The target is a bacterial protein with a DinB-like domain. The site of interest combines a patch of helical surface with an adjoining loop, and the binder is a helical miniprotein of 63 residues.

Target sequence: MDIKREFLRHAVARLAYRGGKAVQGAPPNFSDFRAGEKTRTPGEILAHIGDLLDWALWLAKGENRGQISKPLPWEQEVARFFSELEKLDSYLASDEPLGFPAEKLFQGPIADALTHVGQIGILRRLAEAPVRGENYFKADIVIGRVGPEQSQKRFEFD

Starting binder: NNGPATLEDYRAVLAAVEAEDDPREKALLLQEVIKRGEKPGSELSPEMMKQLRDMMSAYAFAN

A model of the two together, with the target as the first chain:
């Protein structure tokens, strides 16, 4: 596997790790939390992340296809989030060619998804259910580990 | 209308997108015609479909 593909897989694993912390253990009705009258809710943001990951997979396969989906119930969007990460990682782990340059896949959908994970994180804090801080440089992020179960060894603090 | 896309639908959506100011709304307009363009019996060529898809992604994922 070339170094650019390996880097993309690490970015996907990072999304699973940080995204998982942002979306799991959310308080009741978090999906509909609205910080301001014209802001997106966590449910809308998470659905957008799922659409970005679906788009990333299409692009990896060489097709510029995608969709704007209506938000599903929170737990279904969380399941979709991990399902899309698994599909994307599996494609990147395969010998299938990339239909677009690896740096464009990161520059567009993957990096956008990372920024939106950060937006959910701040909404957790505003909803008085903050995600614990962590030194992510030290986090046990493992290529290919893209599910909701992550290392019990964490470098977290309040 | 859930039928396959016609050439009139193609021309109409391009005009509607130009008149619309909101990128998300532009993307939703395009998405509807793309779905109809994927149906059997659609009048849209592969080149037209690529154009619509390129436009749709540009607006939908502008962030």
């Amino acid at each position: 596997m070339d170094i650019k593909r390996e880097f993309l897989r690490h970015a996907v694993a990072r999304l699973a790790y940080r995204g998982g912390k942002a979306v799991q253990g959310a308080p009741p009705n978090f999906s509909d939390f609205r910080a301001g009258e014209k802001t997106r809710t966590p449910g809308e943001i998470l659905a957008h992340i799922g659409d970005l990951l679906d788009w990333a997979l299409w692009l990896a396969k060489g097709e510029n296809r995608g969709q704007i989906s209506k938000p599903l119930p929170w737990e279904q969007e969380v399941a979709r989030f991990f399902s899309e990460l698994e599909k994307l990682d599996s494609y990147l782990a395969s010998d299938e060619p990339l239909g677009f340059p690896a740096e464009k896949l990161f520059q567009g959908p993957i990096a956008d998804a990372l920024t939106h994970v950060g937006q959910i994180g701040i909404l957790r804090r505003l909803a008085e259910a903050p995600v614990r801080g962590e030194n992510y440089f030290k986090a046990d992020i493992v290529i290919g580990r893209v599910g909701p179960e992550q290392s019990q060894k964490r470098f977290e603090f309040d | 209308n859930n039928g396959p896309a016609t050439l009139e639908d193609y021309r109409a959506v391009l005009a509607a997108v130009e008149a619309e100011d909101d990128p998300r709304e532009k993307a939703l307009l395009l998405q509807e015609v793309i779905k109809r363009g994927e149906k059997p019996g659609s009048e849209l060529s592969p080149e037209m479909m690529k154009q619509l898809r390129d436009m749709m992604s540009a607006y939908a994922f502008a962030n």

The target's helices contribute H48, D51, L52, W55, D112 and H116, and its loop contributes N64, R65, G66, Q67 and I68. The binder's second helix faces the loop, while its third helix and C-terminus reach across both parts. All structures and binding outcomes here are computed, not measured. Each mutant is made from, and compared with, the best design so far.

The first mutant is R24K/F61Q. The binder's R24, in the second helix, rests on the target's I68, and its F61, in the third, lies against H48, D51, L52 and W55. Predicted binding is greatly weakened. K24 still meets I68, but Q61 retains only W55, although the binder's S57 gains a hydrogen bond to the G66 backbone. Replacing a broad hydrophobic ring with a polar amide is the likelier cause, but the two changes are not separated.

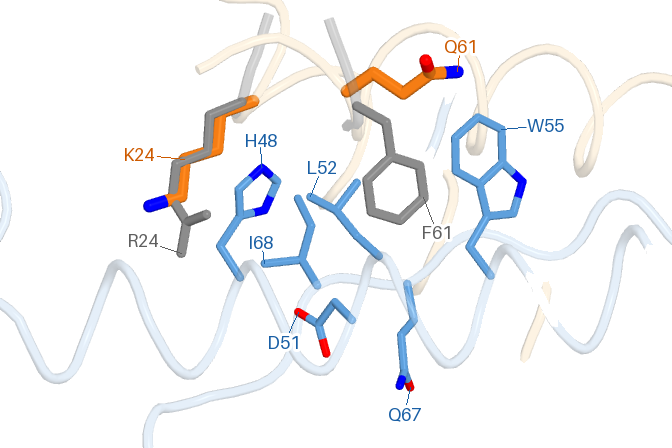
R24K/F61Q near target H48, D51, L52, W55 and I68, with old side chains gray, new ones orange and target residues blue. Each close-up shows one of several predicted models, with close polar atoms joined by dashes; some don't hold up in repeat predictions, and the text doesn't count them.

R53N/D54E alters the third helix, where R53 presses against the target's R65, a like charge, and D54 hydrogen-bonds to N64. The pair is predicted to help binding and is carried forward. N53 keeps the contact with R65, while E54 lies against N64 without the hydrogen bond. Relief of charge repulsion is a plausible reason, though either change could contribute.

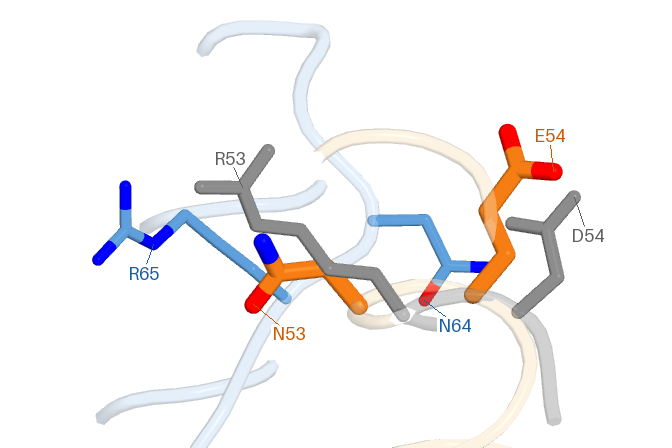
R53N/D54E beside target N64 and R65.

S57T changes a third-helix serine that touches the target's W55 and hydrogen-bonds to N64. With this change, the binder is expected to bind more strongly, and T57 is retained. Threonine keeps both interactions and adds packing against N64 and R65. Its extra methyl group probably fills space without sacrificing the hydroxyl.

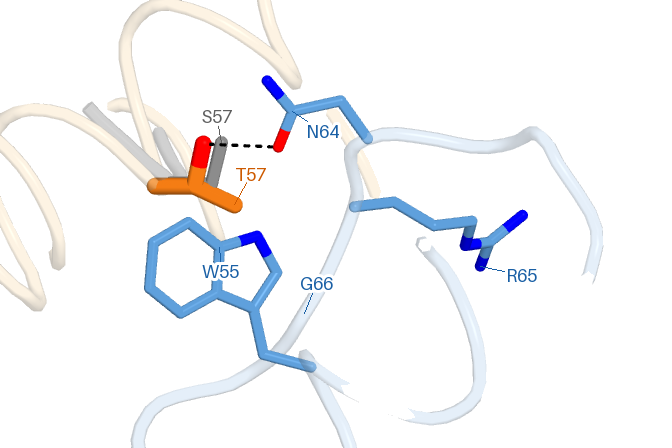
S57T among target W55, N64, R65 and G66.

F61L replaces the ring that spans the target's H48, D51, L52 and W55. Against the best design so far, this mutant ranks lower for predicted binding. Leucine keeps the other contacts but misses H48, and the binder's M56 loses touch with Q67. Hydrophobicity alone seems insufficient without the ring's reach.

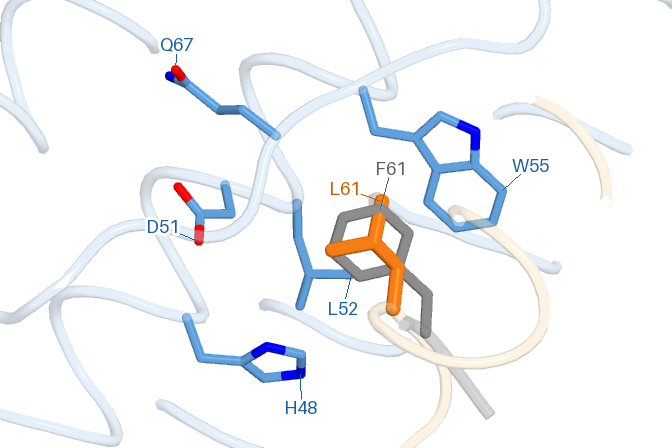
F61L facing target H48, D51, L52 and W55.

N53Q/F61I changes the asparagine beside the target's R65 together with the same phenylalanine. Modelled binding is much weakened. Q53 still meets R65, but I61 touches only W55. Nearby, the binder's T57 trades its hydrogen bond to N64 for one to the G66 backbone, and M56 leaves I68. Poor coverage of the helical patch probably matters most, though N53Q may share the cost.

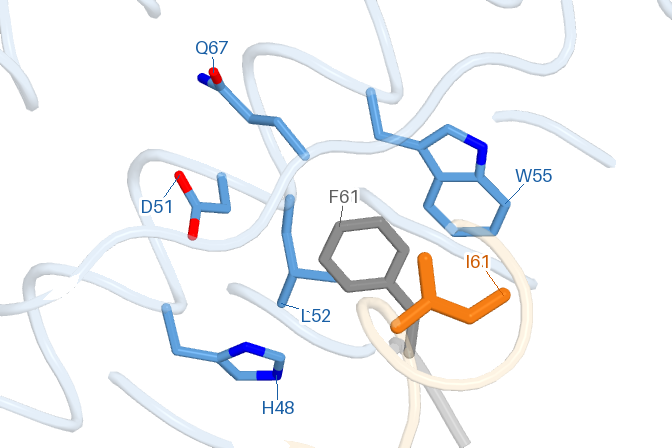
The F61I change near target H48, D51, L52 and W55.

In Q31H/F61H, the phenylalanine changes along with Q31, a second-helix residue that hydrogen-bonds to the backbone of the target's I68. These changes are predicted to hurt binding severely. H31 lies against Q67 and I68 without that bond, and H61 keeps H48, L52 and W55 but loses D51. Both the missing bond and the smaller, more polar ring could be responsible.

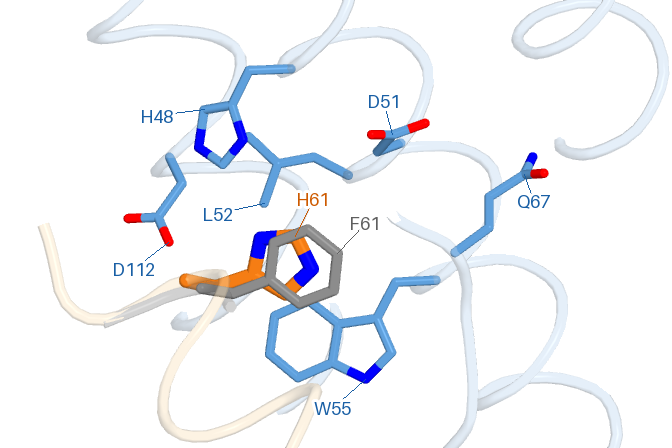
The F61H change near target H48, D51, L52 and W55.

Q31S/E54D shortens that glutamine and the glutamate resting on the target's N64. The resulting binder is expected to bind more weakly. S31 only grazes I68. D54 regains its hydrogen bond to N64, but the binder's N53 loses R65 and its M56 loses Q67. Serine is probably too short to reach the backbone, although the reversal at position 54 may also count.

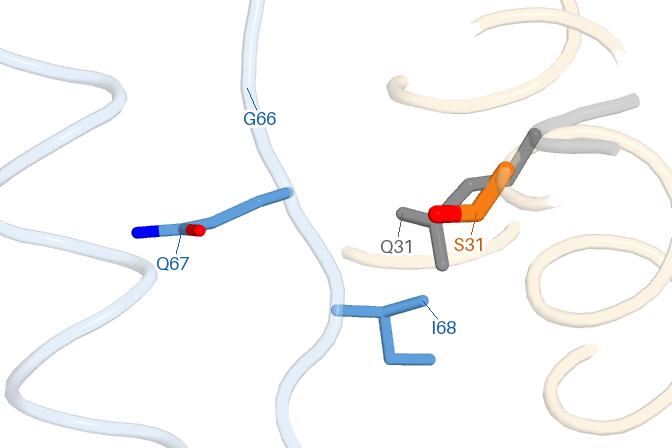
The Q31S change beside target G66, Q67 and I68.

E38L replaces a second-helix glutamate that forms a salt bridge with the target's R65. The mutant ranks far below the best design so far in predicted binding. L38 scarcely reaches R65, and the binder's M56 loses Q67, while its A27 gains contact with I68. The size of the loss suggests that the arginine needs an oppositely charged partner.

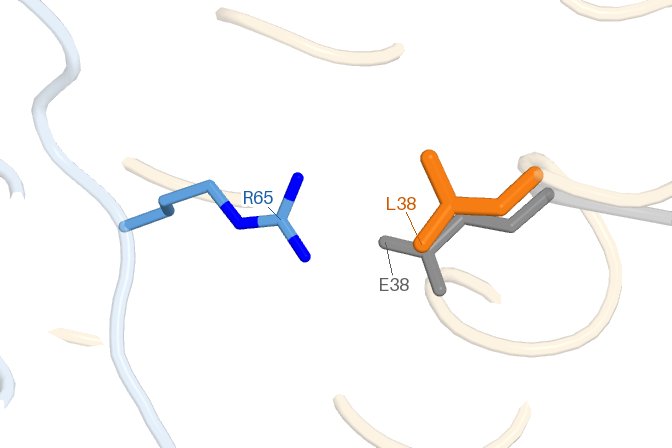
E38L opposite target R65.

F61L/N63E combines a change at the ring on the helical patch with one at the binder's C-terminal asparagine, which now only brushes the target's R40, H48 and H116. Computed binding is weakened. L61 touches only W55, and E63 makes glancing contacts with R40, H48, D112 and H116. F61L is unfavorable alone and could account for this result, so the effect of N63E cannot be read from it.

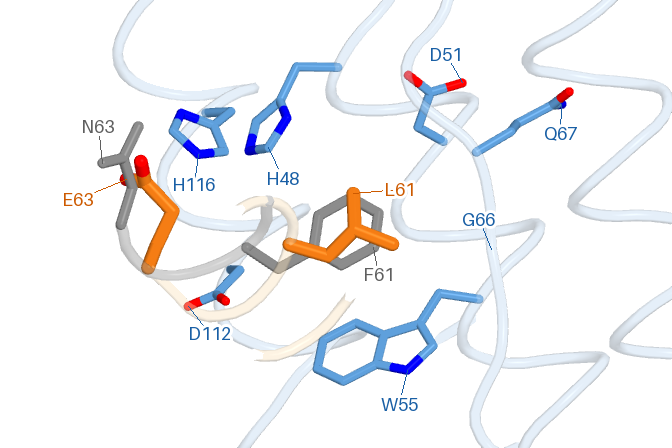
F61L/N63E near target H48, D51, W55, D112 and H116.

L28I/T57I changes a second-helix leucine lying on the target's I68 and the threonine that hydrogen-bonds to N64. The pair is predicted to hurt binding badly. I28 still meets I68, and I57 contacts W55, N64, R65 and G66 but has no hydroxyl to offer. The binder's M56 also loses Q67 and I68, and its E54 loses N64. Extra bulk and the missing hydrogen bond may unsettle the fit, though L28I could contribute.

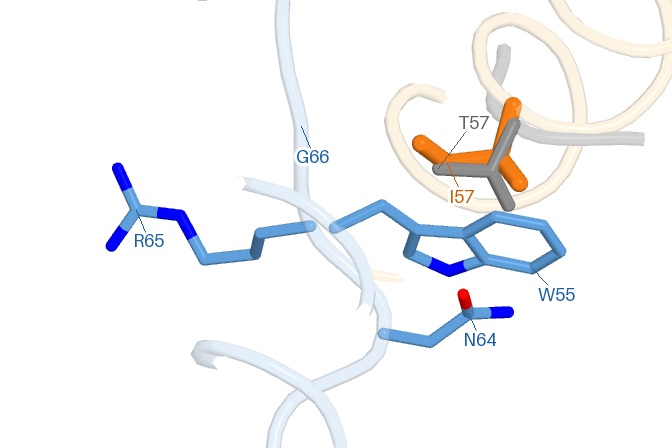
The T57I change among target W55, N64, R65 and G66.

R24A/A60T alters two neighbors of the target's I68: R24, now only lightly in contact, and A60, which sits against it from the third helix. The modelled binder binds more weakly. A24 makes no lasting contact with the target, while T60 stays on I68. The contacts do not settle which change is responsible.

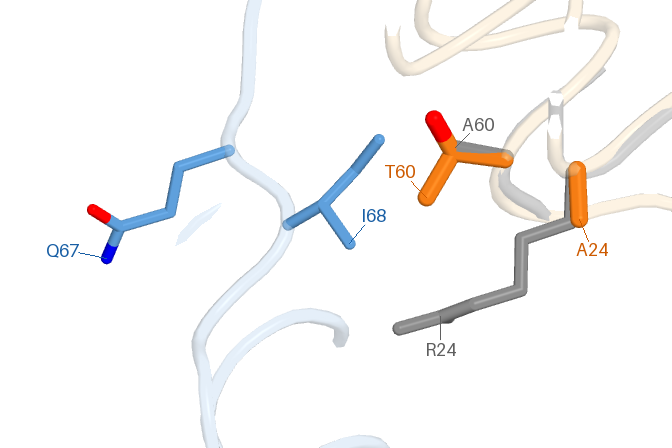
R24A/A60T around target Q67 and I68.

F61W enlarges the ring lying on the target's H48, D51, L52 and W55. It ranks below the best design so far for predicted binding. Tryptophan touches all the same residues, so the contacts do not explain the decline. Its larger ring may simply fit less comfortably.

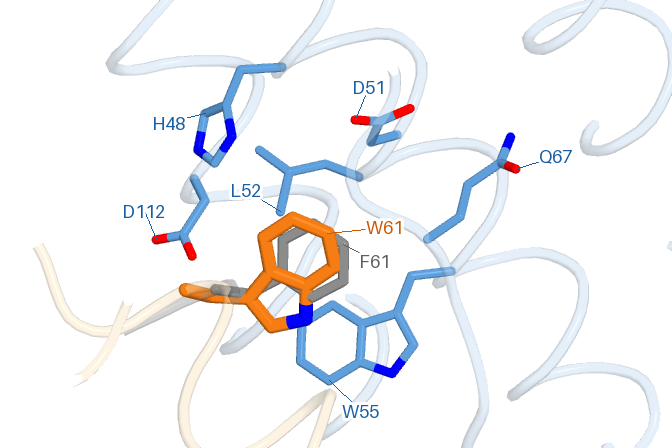
F61W facing target H48, D51, L52 and W55.

F61V puts a small, branched side chain in place of that same ring. Predicted binding is greatly weakened. V61 reaches only the target's W55, and the binder's M56 loses I68. Made alone, this change supports the inference that leaving the helical patch uncovered is costly.

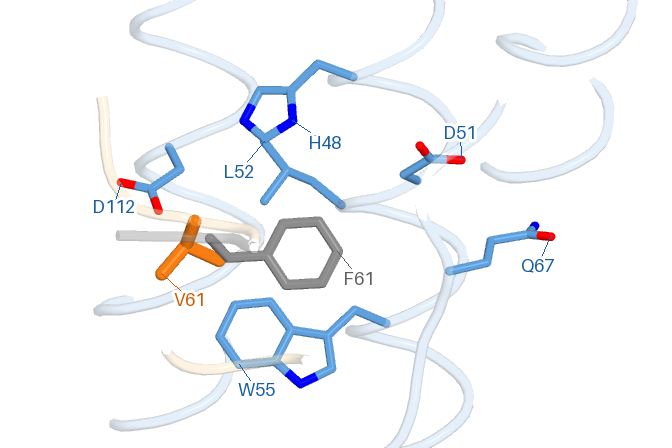
F61V facing target H48, D51, L52 and W55.

Q31V replaces the glutamine bonded to the backbone of the target's I68. The change is expected to hurt binding. Valine rests on I68 but its side chain cannot hydrogen-bond, and the binder's M56 loses Q67. Nonpolar contact appears to be a poor substitute for the amide's bond.

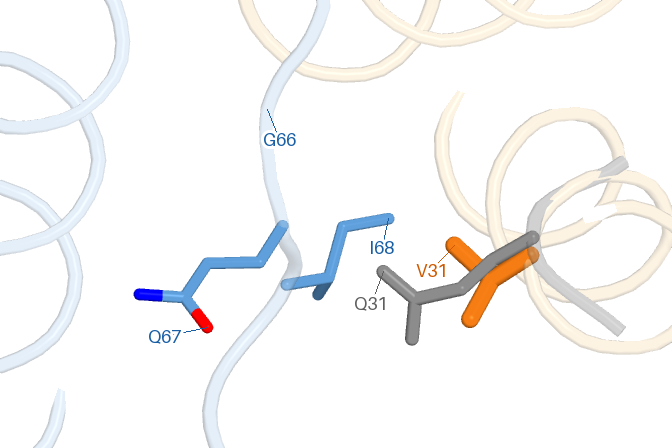
Q31V beside target G66, Q67 and I68.

N63Q lengthens the terminal asparagine that skims the target's R40, H48 and H116. The binder is predicted to bind about as strongly as before, and the change is not kept. Q63 only brushes H48, D112 and H116, so added length alone seems to bring no firm interaction.

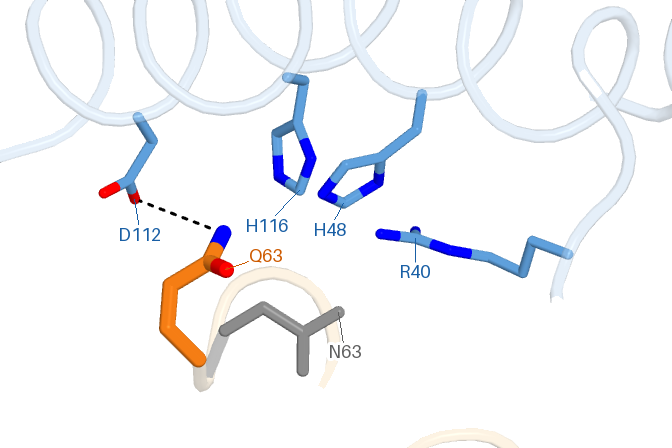
N63Q near target R40, H48, D112 and H116.

A60P changes the third-helix alanine nestled against the target's I68. The mutant ranks far lower than the best design so far in computed binding. P60 has no stable contact with the target, and the binder's neighboring F61 loses H48. Proline lacks the backbone NH that a helix relies on, and probably distorts the segment presenting the ring.

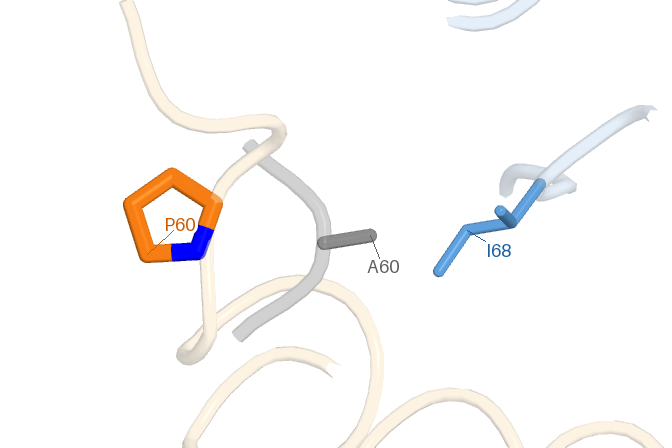
A60P opposite target I68.

N63E places an acidic side chain at the terminus, where asparagine lightly touches the target's R40, H48 and H116. Predicted binding is improved, and the change is kept. E63 hydrogen-bonds to H48 and H116 and lies against D112 and H116. Bridging the histidines apparently outweighs the nearby like charge of D112. Since glutamine has similar reach and brings no gain, the carboxylate is the likely reason. These bonds are absent in F61L/N63E, which suggests that they depend on F61 seating the end of the helix.

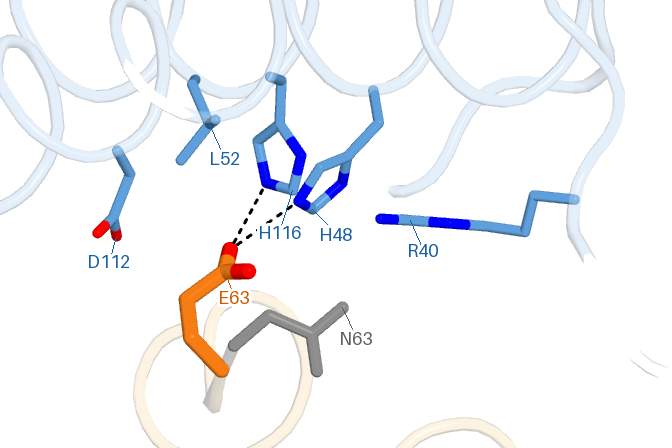
N63E near target R40, H48, L52, D112 and H116.

The best design overall carries R53N/D54E/S57T/N63E. Its predicted binding is far better than that of the starting binder, and its interface is modelled with confidence.

Final binder: NNGPATLEDYRAVLAAVEAEDDPREKALLLQEVIKRGEKPGSELSPEMMKQLNEMMTAYAFAE

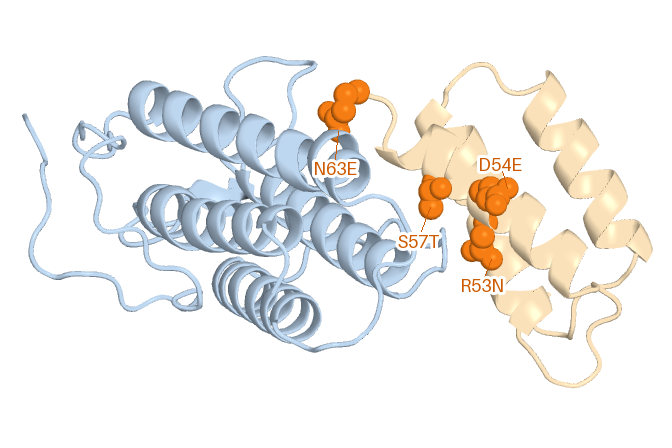
The final complex, with the target pale blue, the binder pale orange and side chains that differ from the start shown as orange spheres.

On the target's helical patch, the predictions favor phenylalanine at binder position 61, covering H48, D51, L52 and W55, and glutamate at 63, bridging H48 and H116. Along the target's loop, they favor glutamate at 38 to pair with R65, glutamine at 31 to bond to the I68 backbone, and threonine at 57 to combine close packing with a hydrogen bond to N64. The binder's N53 and E54 are favored as a pair, perhaps because they remove a positive charge beside R65, while its R24, A27, L28, M56 and A60 surround the target's I68. The predictions argue against smaller, more polar or bulkier replacements for F61, against trading the polar partners of the loop for nonpolar side chains, and against proline at position 60.